# Substitutions in a minibinder against interleukin-4

The target is interleukin-4 from Cercocebus atys.

Target sequence: HNCHIALREIIETLNSLTEQKTLCTKLTITDILAASKNTTEKETFCRAATVLRQFYSHHEKDTRCLGASAQQFHRHKQLIRFLKRLDRNLWGLAGLNSCPVKEASQSTLEDFLERLKTIMREKYSKCSS

Starting binder sequence: SNKAIERKIRIAEIKIAFLRKYMKDNPDHPKMEELQKLLYELEFELEDARDELKARRRMAAQQ

Folding the sequences together gives this model.
């Protein structure tokens, strides 16, 4: 069923992302997901996708993140690829034409990804039941 | 379009195969670090295109 498949892929991608320790996951983002209390499930998906899109749009070619070594270059390219994959999957689950933004807070990408992983695991368990 | 993405994938696969063989045949190349970065860039473009195609096909199947 689509619920299980999409959420499993999101969780697997988040596991890969949070296992990678790069300097650019400590950068601060505008977190439009954490600020809202009465968010629908579809709004959760679209707001999360928006946060991820803002990050990779700003930092895909950021030389501070790409680094000098091939290893650092590879790690940053993998970070960007996985963030794009999350964006695509979350936006697909949202199914919304617009994503209203009301409030924002500040988080690091690292903290945001850990929180998103917790949220998605909870949703996956309810999808299974 | 899906055909355009499929073409990008085929081209990237060809470039990657050639570059991997070239690097294997030239292990002491003086610019190996730069070749490795080029390989990672091509691999990123390949995997990003595969992810996009998968997402498009999933959306179509939900219709």
């Amino acid at each position: 069923h689509n619920c299980h498949i999409a959420l499993r892929e999101i969780i697997e991608t988040l596991n890969s992302l949070t296992e990678q320790k790069t300097l650019c996951t400590k950068l601060t983002i505008t977190d439009i997901l954490a600020a809202s209390k009465n968010t629908t499930e579809k709004e959760t998906f679209c707001r999360a996708a928006t946060v991820l899109r803002q990050f990779y749009s700003h930092h895909e070619k950021d030389t501070r993140c790409l680094g000098a070594s091939a290893q650092q270059f590879h790690r940053h390219k993998q970070l960007i690829r996985f963030l794009k994959r999350l964006d695509r999957n979350l936006w697909g689950l949202a199914g919304l034409n617009s994503c209203p933004v009301k409030e924002a807070s500040q988080s690091t990408l690292e903290d945001f990804l850990e929180r998103l992983k917790t949220i998605m695991r909870e949703k996956y368990s309810k999808c299974s039941s | 379009s899906n055909k355009a993405i499929e073409r990008k994938i085929r081209i990237a696969e060809i470039k990657i195969a050639f570059l991997r063989k070239y690097m294997k045949d030239n292990p002491d190349h003086p610019k190996m670090e730069e070749l490795q970065k080029l390989l990672y860039e091509l691999e990123f473009e390949l995997e990003d295109a595969r992810d996009e195609l998968k997402a498009r096909r999933r959306m179509a199947a939900q219709q």

However plausible they look, the structures and binding effects described here are computed, not measured.

1. What follows from changing A to F at position 55, where the alanine on the binder's second helix rests against target R88? Predicted binding is unchanged. F55 reaches target G92 as well as R88, and binder E52 forms a salt bridge with R88, but these additions appear to count for little here. The starting design remains the parent sequence, the one on which the next round builds.

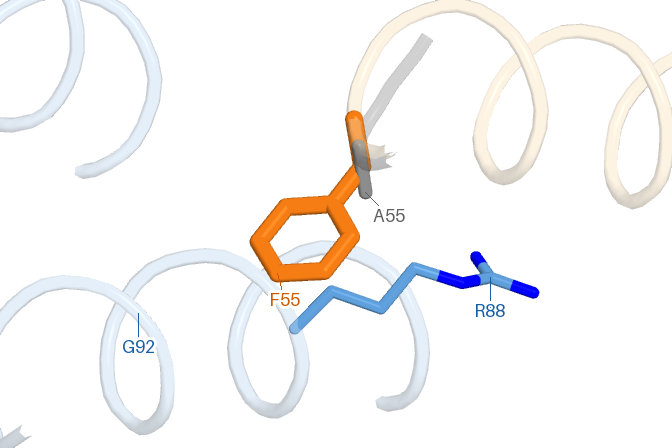
A to F at position 55, with the old side chain in gray, the new one in orange, and target R88 and G92 in blue. Dashes in these pictures mark polar contacts in a single prediction; the text goes by what most predictions agree on, which may be fewer bonds.

2. Binder F44 lies against target K77, I80 and R81, while Q62 only grazes target N2. How does the design respond to F to Y at position 44 with Q to A at position 62? There is no predicted gain or loss, and the parent sequence stays. Y44 keeps the ring's packing and adds hydrogen bonds to target E60 and K84, binder E52 settles against target R88, and A62 remains at the fringe of N2.

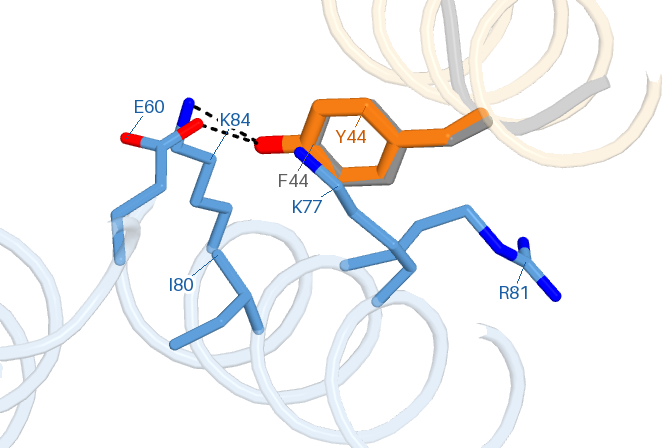
F to Y at position 44, among target E60, K77, I80, R81 and K84.

3. What happens with E to N at position 33, Y to Q at position 40, F to V at position 44 and E to Q at position 47? Binder E33 touches target A70 and hydrogen-bonds to its backbone, Y40 covers target A70, F73 and H74, F44 covers target K77, I80 and R81, and E47 also meets R81. The predicted loss is large, and the variant is dropped. The binder cannot be placed reliably. Removing two aromatic rings is a plausible cause, although the four substitutions cannot be judged separately.

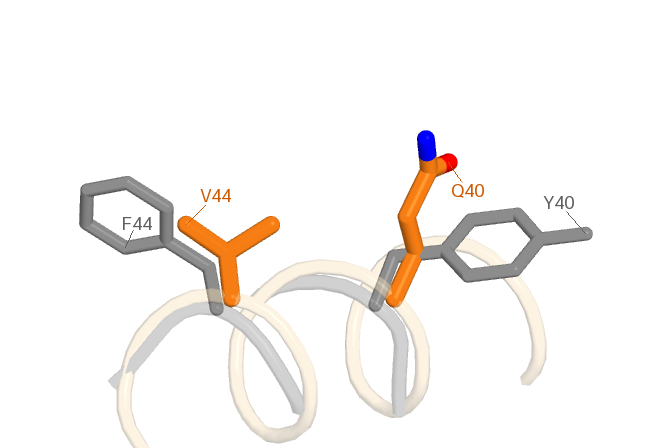
F to V at position 44 and Y to Q at position 40, with the parent superimposed on the variant.

4. What does E to G at position 47 do, given that the glutamate leans on target R81? It leaves predicted binding about where it was, so the parent sequence stands. G47 hardly reaches R81, and binder E52 gains a salt bridge to target R88. The side chain at position 47 seems dispensable.

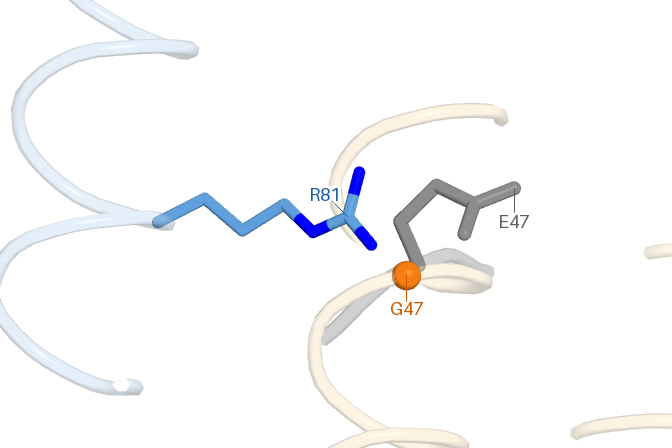
E to G at position 47, beside target R81.

5. Binder E52 makes only glancing contact with target R88 in the parent sequence. What is the effect of E to Q at position 52? The modelled interface is no better and no worse, and the substitution is not kept. The neutral Q52 packs against R88, while binder D51 loses its packing against target R85, so the two changes may offset each other.

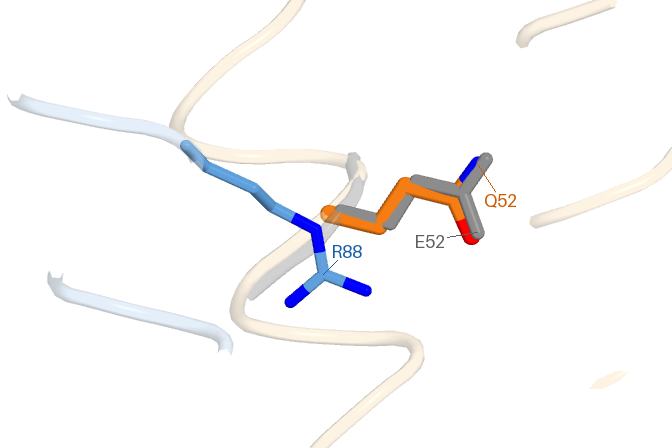
E to Q at position 52, beside target R88.

6. How do F to R at position 44 and R to D at position 58 fare together? The F44 ring sits on target K77, I80 and R81, and binder R58 has a salt bridge to target E9 and a hydrogen bond to target N89. Predicted binding is sharply reduced, and the pair is discarded. No dependable bound arrangement emerges. Charge repulsion could explain this at either site, since the original pose would put R44 among positive target residues and D58 near the negative E9.

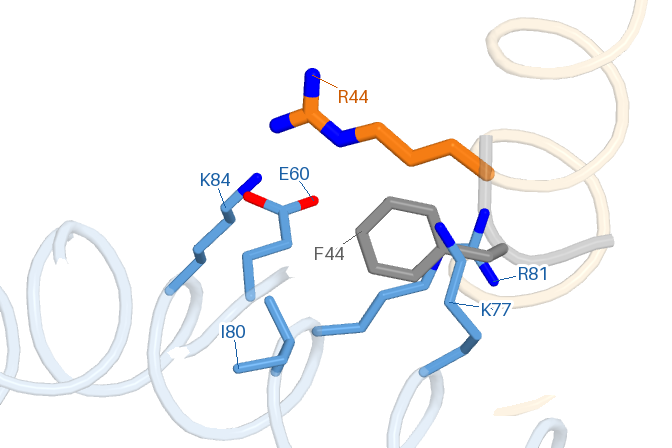
F to R at position 44, with target E60, K77, I80, R81 and K84.

7. Binder K54 forms a salt bridge with target E9, whereas M59 has no lasting contact with the target. What comes of K to N at position 54 and M to S at position 59? Predicted binding holds level, and the parent sequence is retained. Neither new residue engages the target steadily, and binder R58 loses its hydrogen bond to target N89. The K54 bridge may be expendable because R58 still pairs with E9.

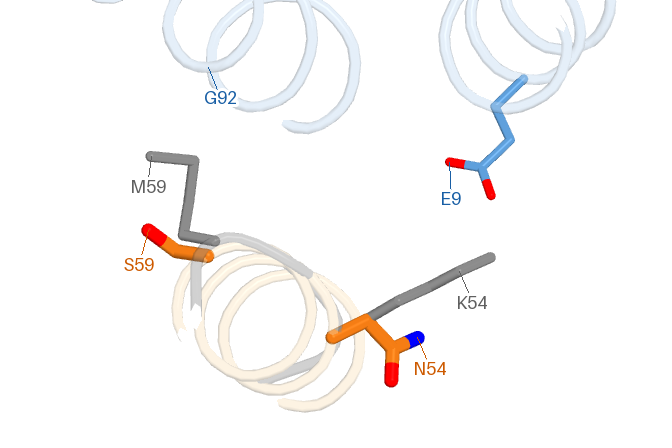
K to N at position 54 and M to S at position 59, with target E9 and G92.

8. What results from K to V at position 37, E to Q at position 41, D to Q at position 48 and R to Q at position 58? Binder K37 hydrogen-bonds to the backbone of target A68 and lies along A70 and F73. The other three form salt bridges: E41 to target K77, D48 to target K84 and R88, and R58 to target E9, alongside its bond to N89. The modelled interface deteriorates badly, and none of the four is kept. The pose is too uncertain to read contacts from, but losing so many charge pairs is a likely contributor.

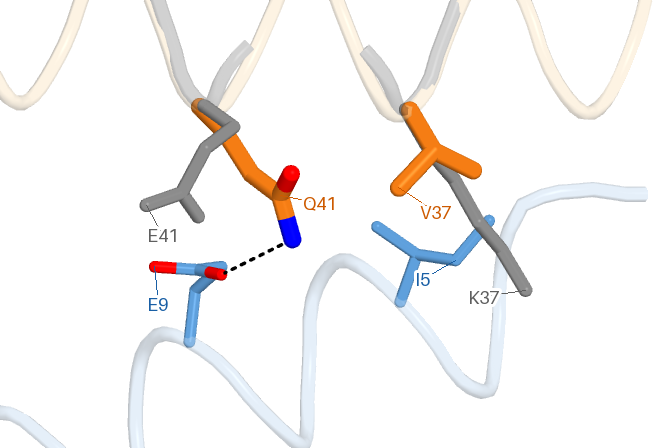
K to V at position 37 and E to Q at position 41, with the parent overlaid on the variant and target I5 and E9 drawn.

9. What does F to Y at position 44 do alone, at the ring that rests on target K77, I80 and R81? Predicted binding is essentially unchanged, as is the choice of parent sequence. As in round 2, Y44 preserves the packing and hydrogen-bonds to target E60 and K84, and binder E52 meets target R88. New hydrogen bonds may yield little because they replace bonds to water.

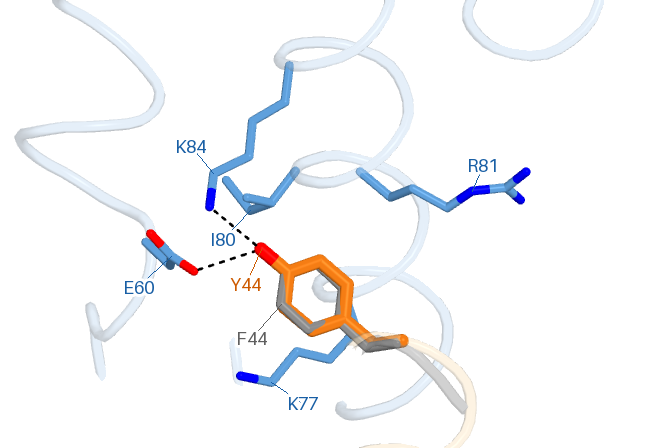
F to Y at position 44, surrounded by target E60, K77, I80, R81 and K84.

10. Binder Q36 touches target A70, and D48 pairs with target K84 and R88. How does the design take Q to W at position 36 and D to W at position 48? The result is a large predicted loss, and both are set aside. The binder's placement becomes uncertain. W48 gives up a charge suited to this basic patch, and either bulky ring might crowd the interface.

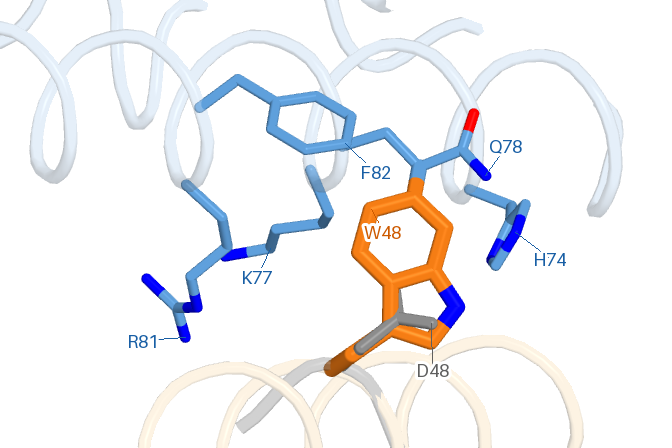
D to W at position 48, with the parent overlaid on the variant and target H74, K77, Q78, R81 and F82 drawn.

11. What if F to Y at position 44 is combined with E to Q at position 52? Binder F44 packs against target K77, I80 and R81, and E52 just brushes target R88. Predicted binding is improved, and this variant becomes the parent sequence. Y44 adds its hydrogen bonds to target E60 and K84, and Q52 lies against R88. Neither substitution registers alone, so two small contributions may be adding up, though the contacts do not show why both are needed.

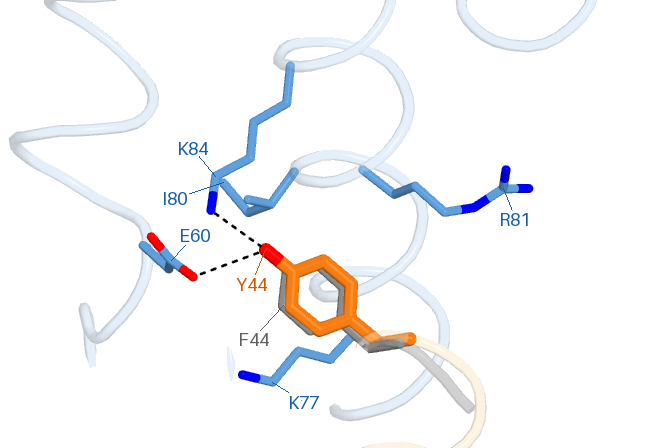
F to Y at position 44, facing target E60, K77, I80, R81 and K84.

12. What is the outcome of E to Y at position 33, Y to N at position 40, E to Y at position 47 and K to H at position 54? In the parent sequence, E33 holds target A70, Y40 spans target A70, F73 and H74, E47 touches target R81, and K54 pairs with target E9. Predicted binding is greatly reduced, so the round 11 design stays. There is no trustworthy pose to inspect. As in round 3, E33 and Y40 are both replaced, which suggests that their patch matters without singling out either.

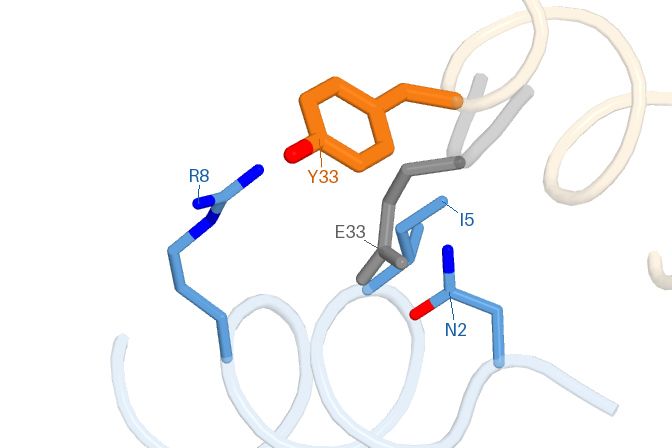
E to Y at position 33, with the parent superimposed on the variant and target N2, I5 and R8 drawn.

13. With Y44 and Q52 in the binder, what does E to G at position 47 do to a site that still rests on target R81? The modelled interface improves, and G47 joins the parent sequence. Its backbone now hydrogen-bonds to R81, perhaps because removing the side chain lets the arginine approach the main chain. That bond is absent in round 4, so the value of glycine here seems to depend on the surrounding sequence.

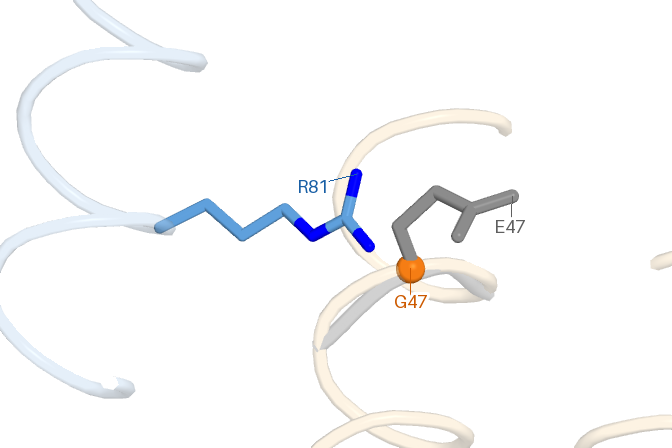
E to G at position 47, next to target R81.

14. Binder Q62 scarcely contacts target N2. Does Q to A at position 62 make a difference? Predicted binding stays much the same, and Q62 is retained. A62 is just as marginal to N2, consistent with a helix end that contributes little.

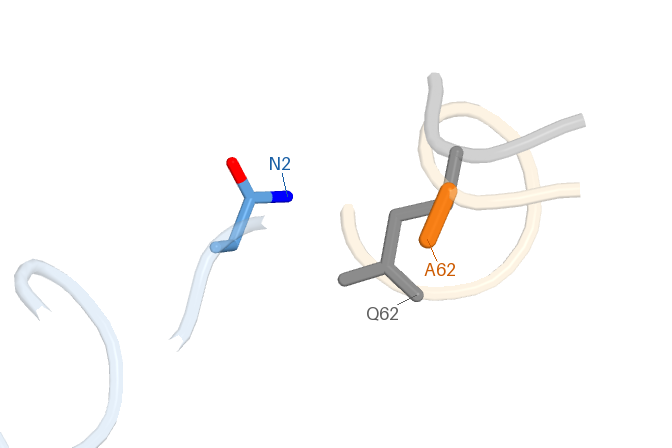
Q to A at position 62, near target N2.

15. What comes of F to K at position 18, D to G at position 28, L to A at position 46 and A to F at position 55? The first three sit in the binder's first helix, loop and second helix, respectively, without steady target contact, while A55 touches target R88. There is a slight predicted gain, and all four enter the parent sequence. F55 spreads over target R88, N89 and G92, and the others still form no stable contact. The broader packing may help, but F55 alone is neutral in round 1, and this round cannot assign the credit.

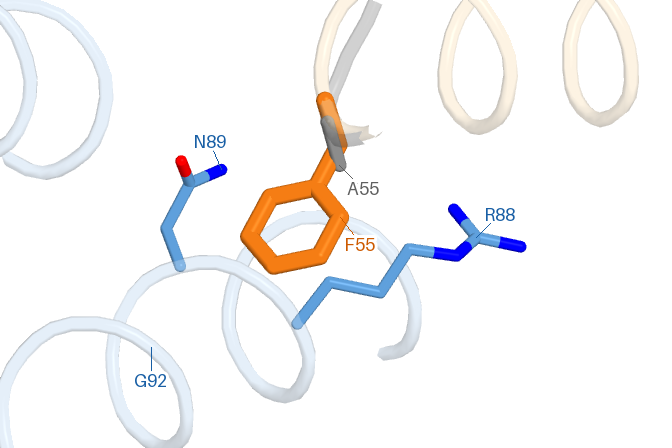
A to F at position 55, with target R88, N89 and G92.

16. How does the binder fare with N to D at position 2, E to S at position 41, Y to F at position 44 and Q to A at position 62? Its own N2 has no steady target partner, E41 touches target F73 and pairs with K77, Y44 hydrogen-bonds to target E60 and K84, and Q62 now rests on target N2. Predicted binding is slightly reduced, and the parent sequence stands. F44 keeps the ring's packing without the hydrogen bonds, S41 and A62 only skim their partners, and D2 stays uninvolved. Binder R58 picks up target I5, but E33 loses packing against target S69, and Q52 against target R88. The missing polar contacts at positions 41 and 44 may account for the dip.

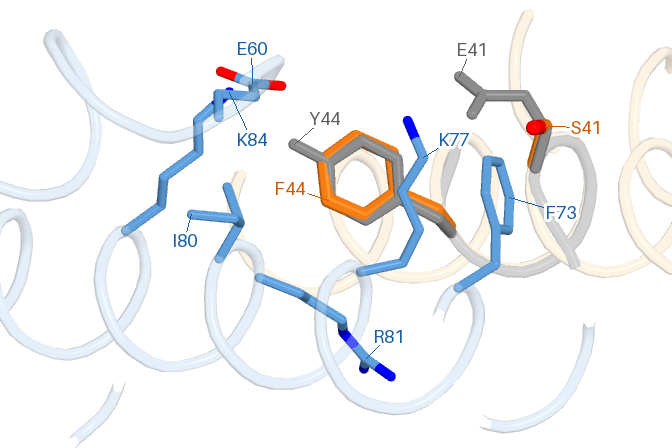
Y to F at position 44 and E to S at position 41, with target E60, F73, K77, I80, R81 and K84.

17. Binder D48 now has a salt bridge to target R88, while R58 pairs with target E9 and hydrogen-bonds to target N89. What follows from D to Q at position 48 and R to Q at position 58? The modelled interface deteriorates severely, and neither substitution is kept. Q48 lies against target R81 and K84, and Q58 makes only a hydrogen bond to E9. Binder Q62 gains a hydrogen bond to target H1, but G47 loses its bond to R81, Q52 its packing against R88, and F55 its contact with N89. Neutral amides apparently cannot replace one or both of these charges, which also fits round 8.

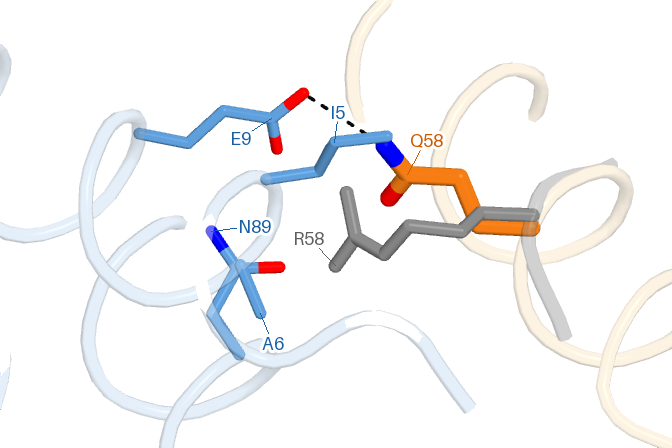
R to Q at position 58, with target I5, A6, E9 and N89.

The best design overall comes from round 15, and its predicted binding is greatly improved over that of the starting binder. It differs from the start in carrying K18, G28, Y44, A46, G47, Q52 and F55.

Final binder sequence: SNKAIERKIRIAEIKIAKLRKYMKDNPGHPKMEELQKLLYELEYEAGDARDQLKFRRRMAAQQ

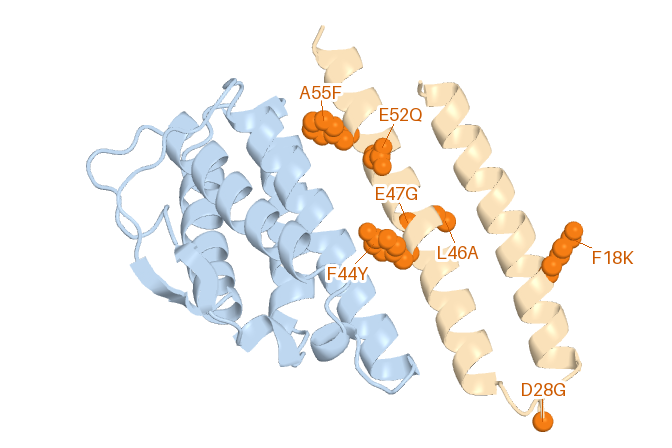
The final complex, with the target in pale blue, the binder in pale orange, and side chains that differ from the start as orange spheres.

Against this target, the predictions favor one long binder helix that combines aromatic packing with complementary charges. At one end, binder E33, Q36, K37 and Y40 gather around target A70, with E33 and K37 bonding to the target backbone and the Y40 ring covering F73 and H74. In the middle, position 44 suits an aromatic ring over target K77, I80 and R81, preferably tyrosine, which also reaches E60 and K84. Acidic binder residues answer the target's basic ones: E41 pairs with K77, D48 with R88, and D51 with R81 and R85. At the far end the charges reverse, with binder R58 and the more dispensable K54 facing target E9.

The finer predicted preferences depend on context. Binder Y44 helps together with Q52, G47 helps once both are present, and F55 is favored only as part of a group. The predictions argue against neutralizing D48 and R58 together, and against combinations that strip the rings from positions 40 or 44, bring like charges face to face, or put tryptophans at positions 36 and 48. Every large predicted loss involves several substitutions, so these cautions apply more firmly to the combinations than to any single residue.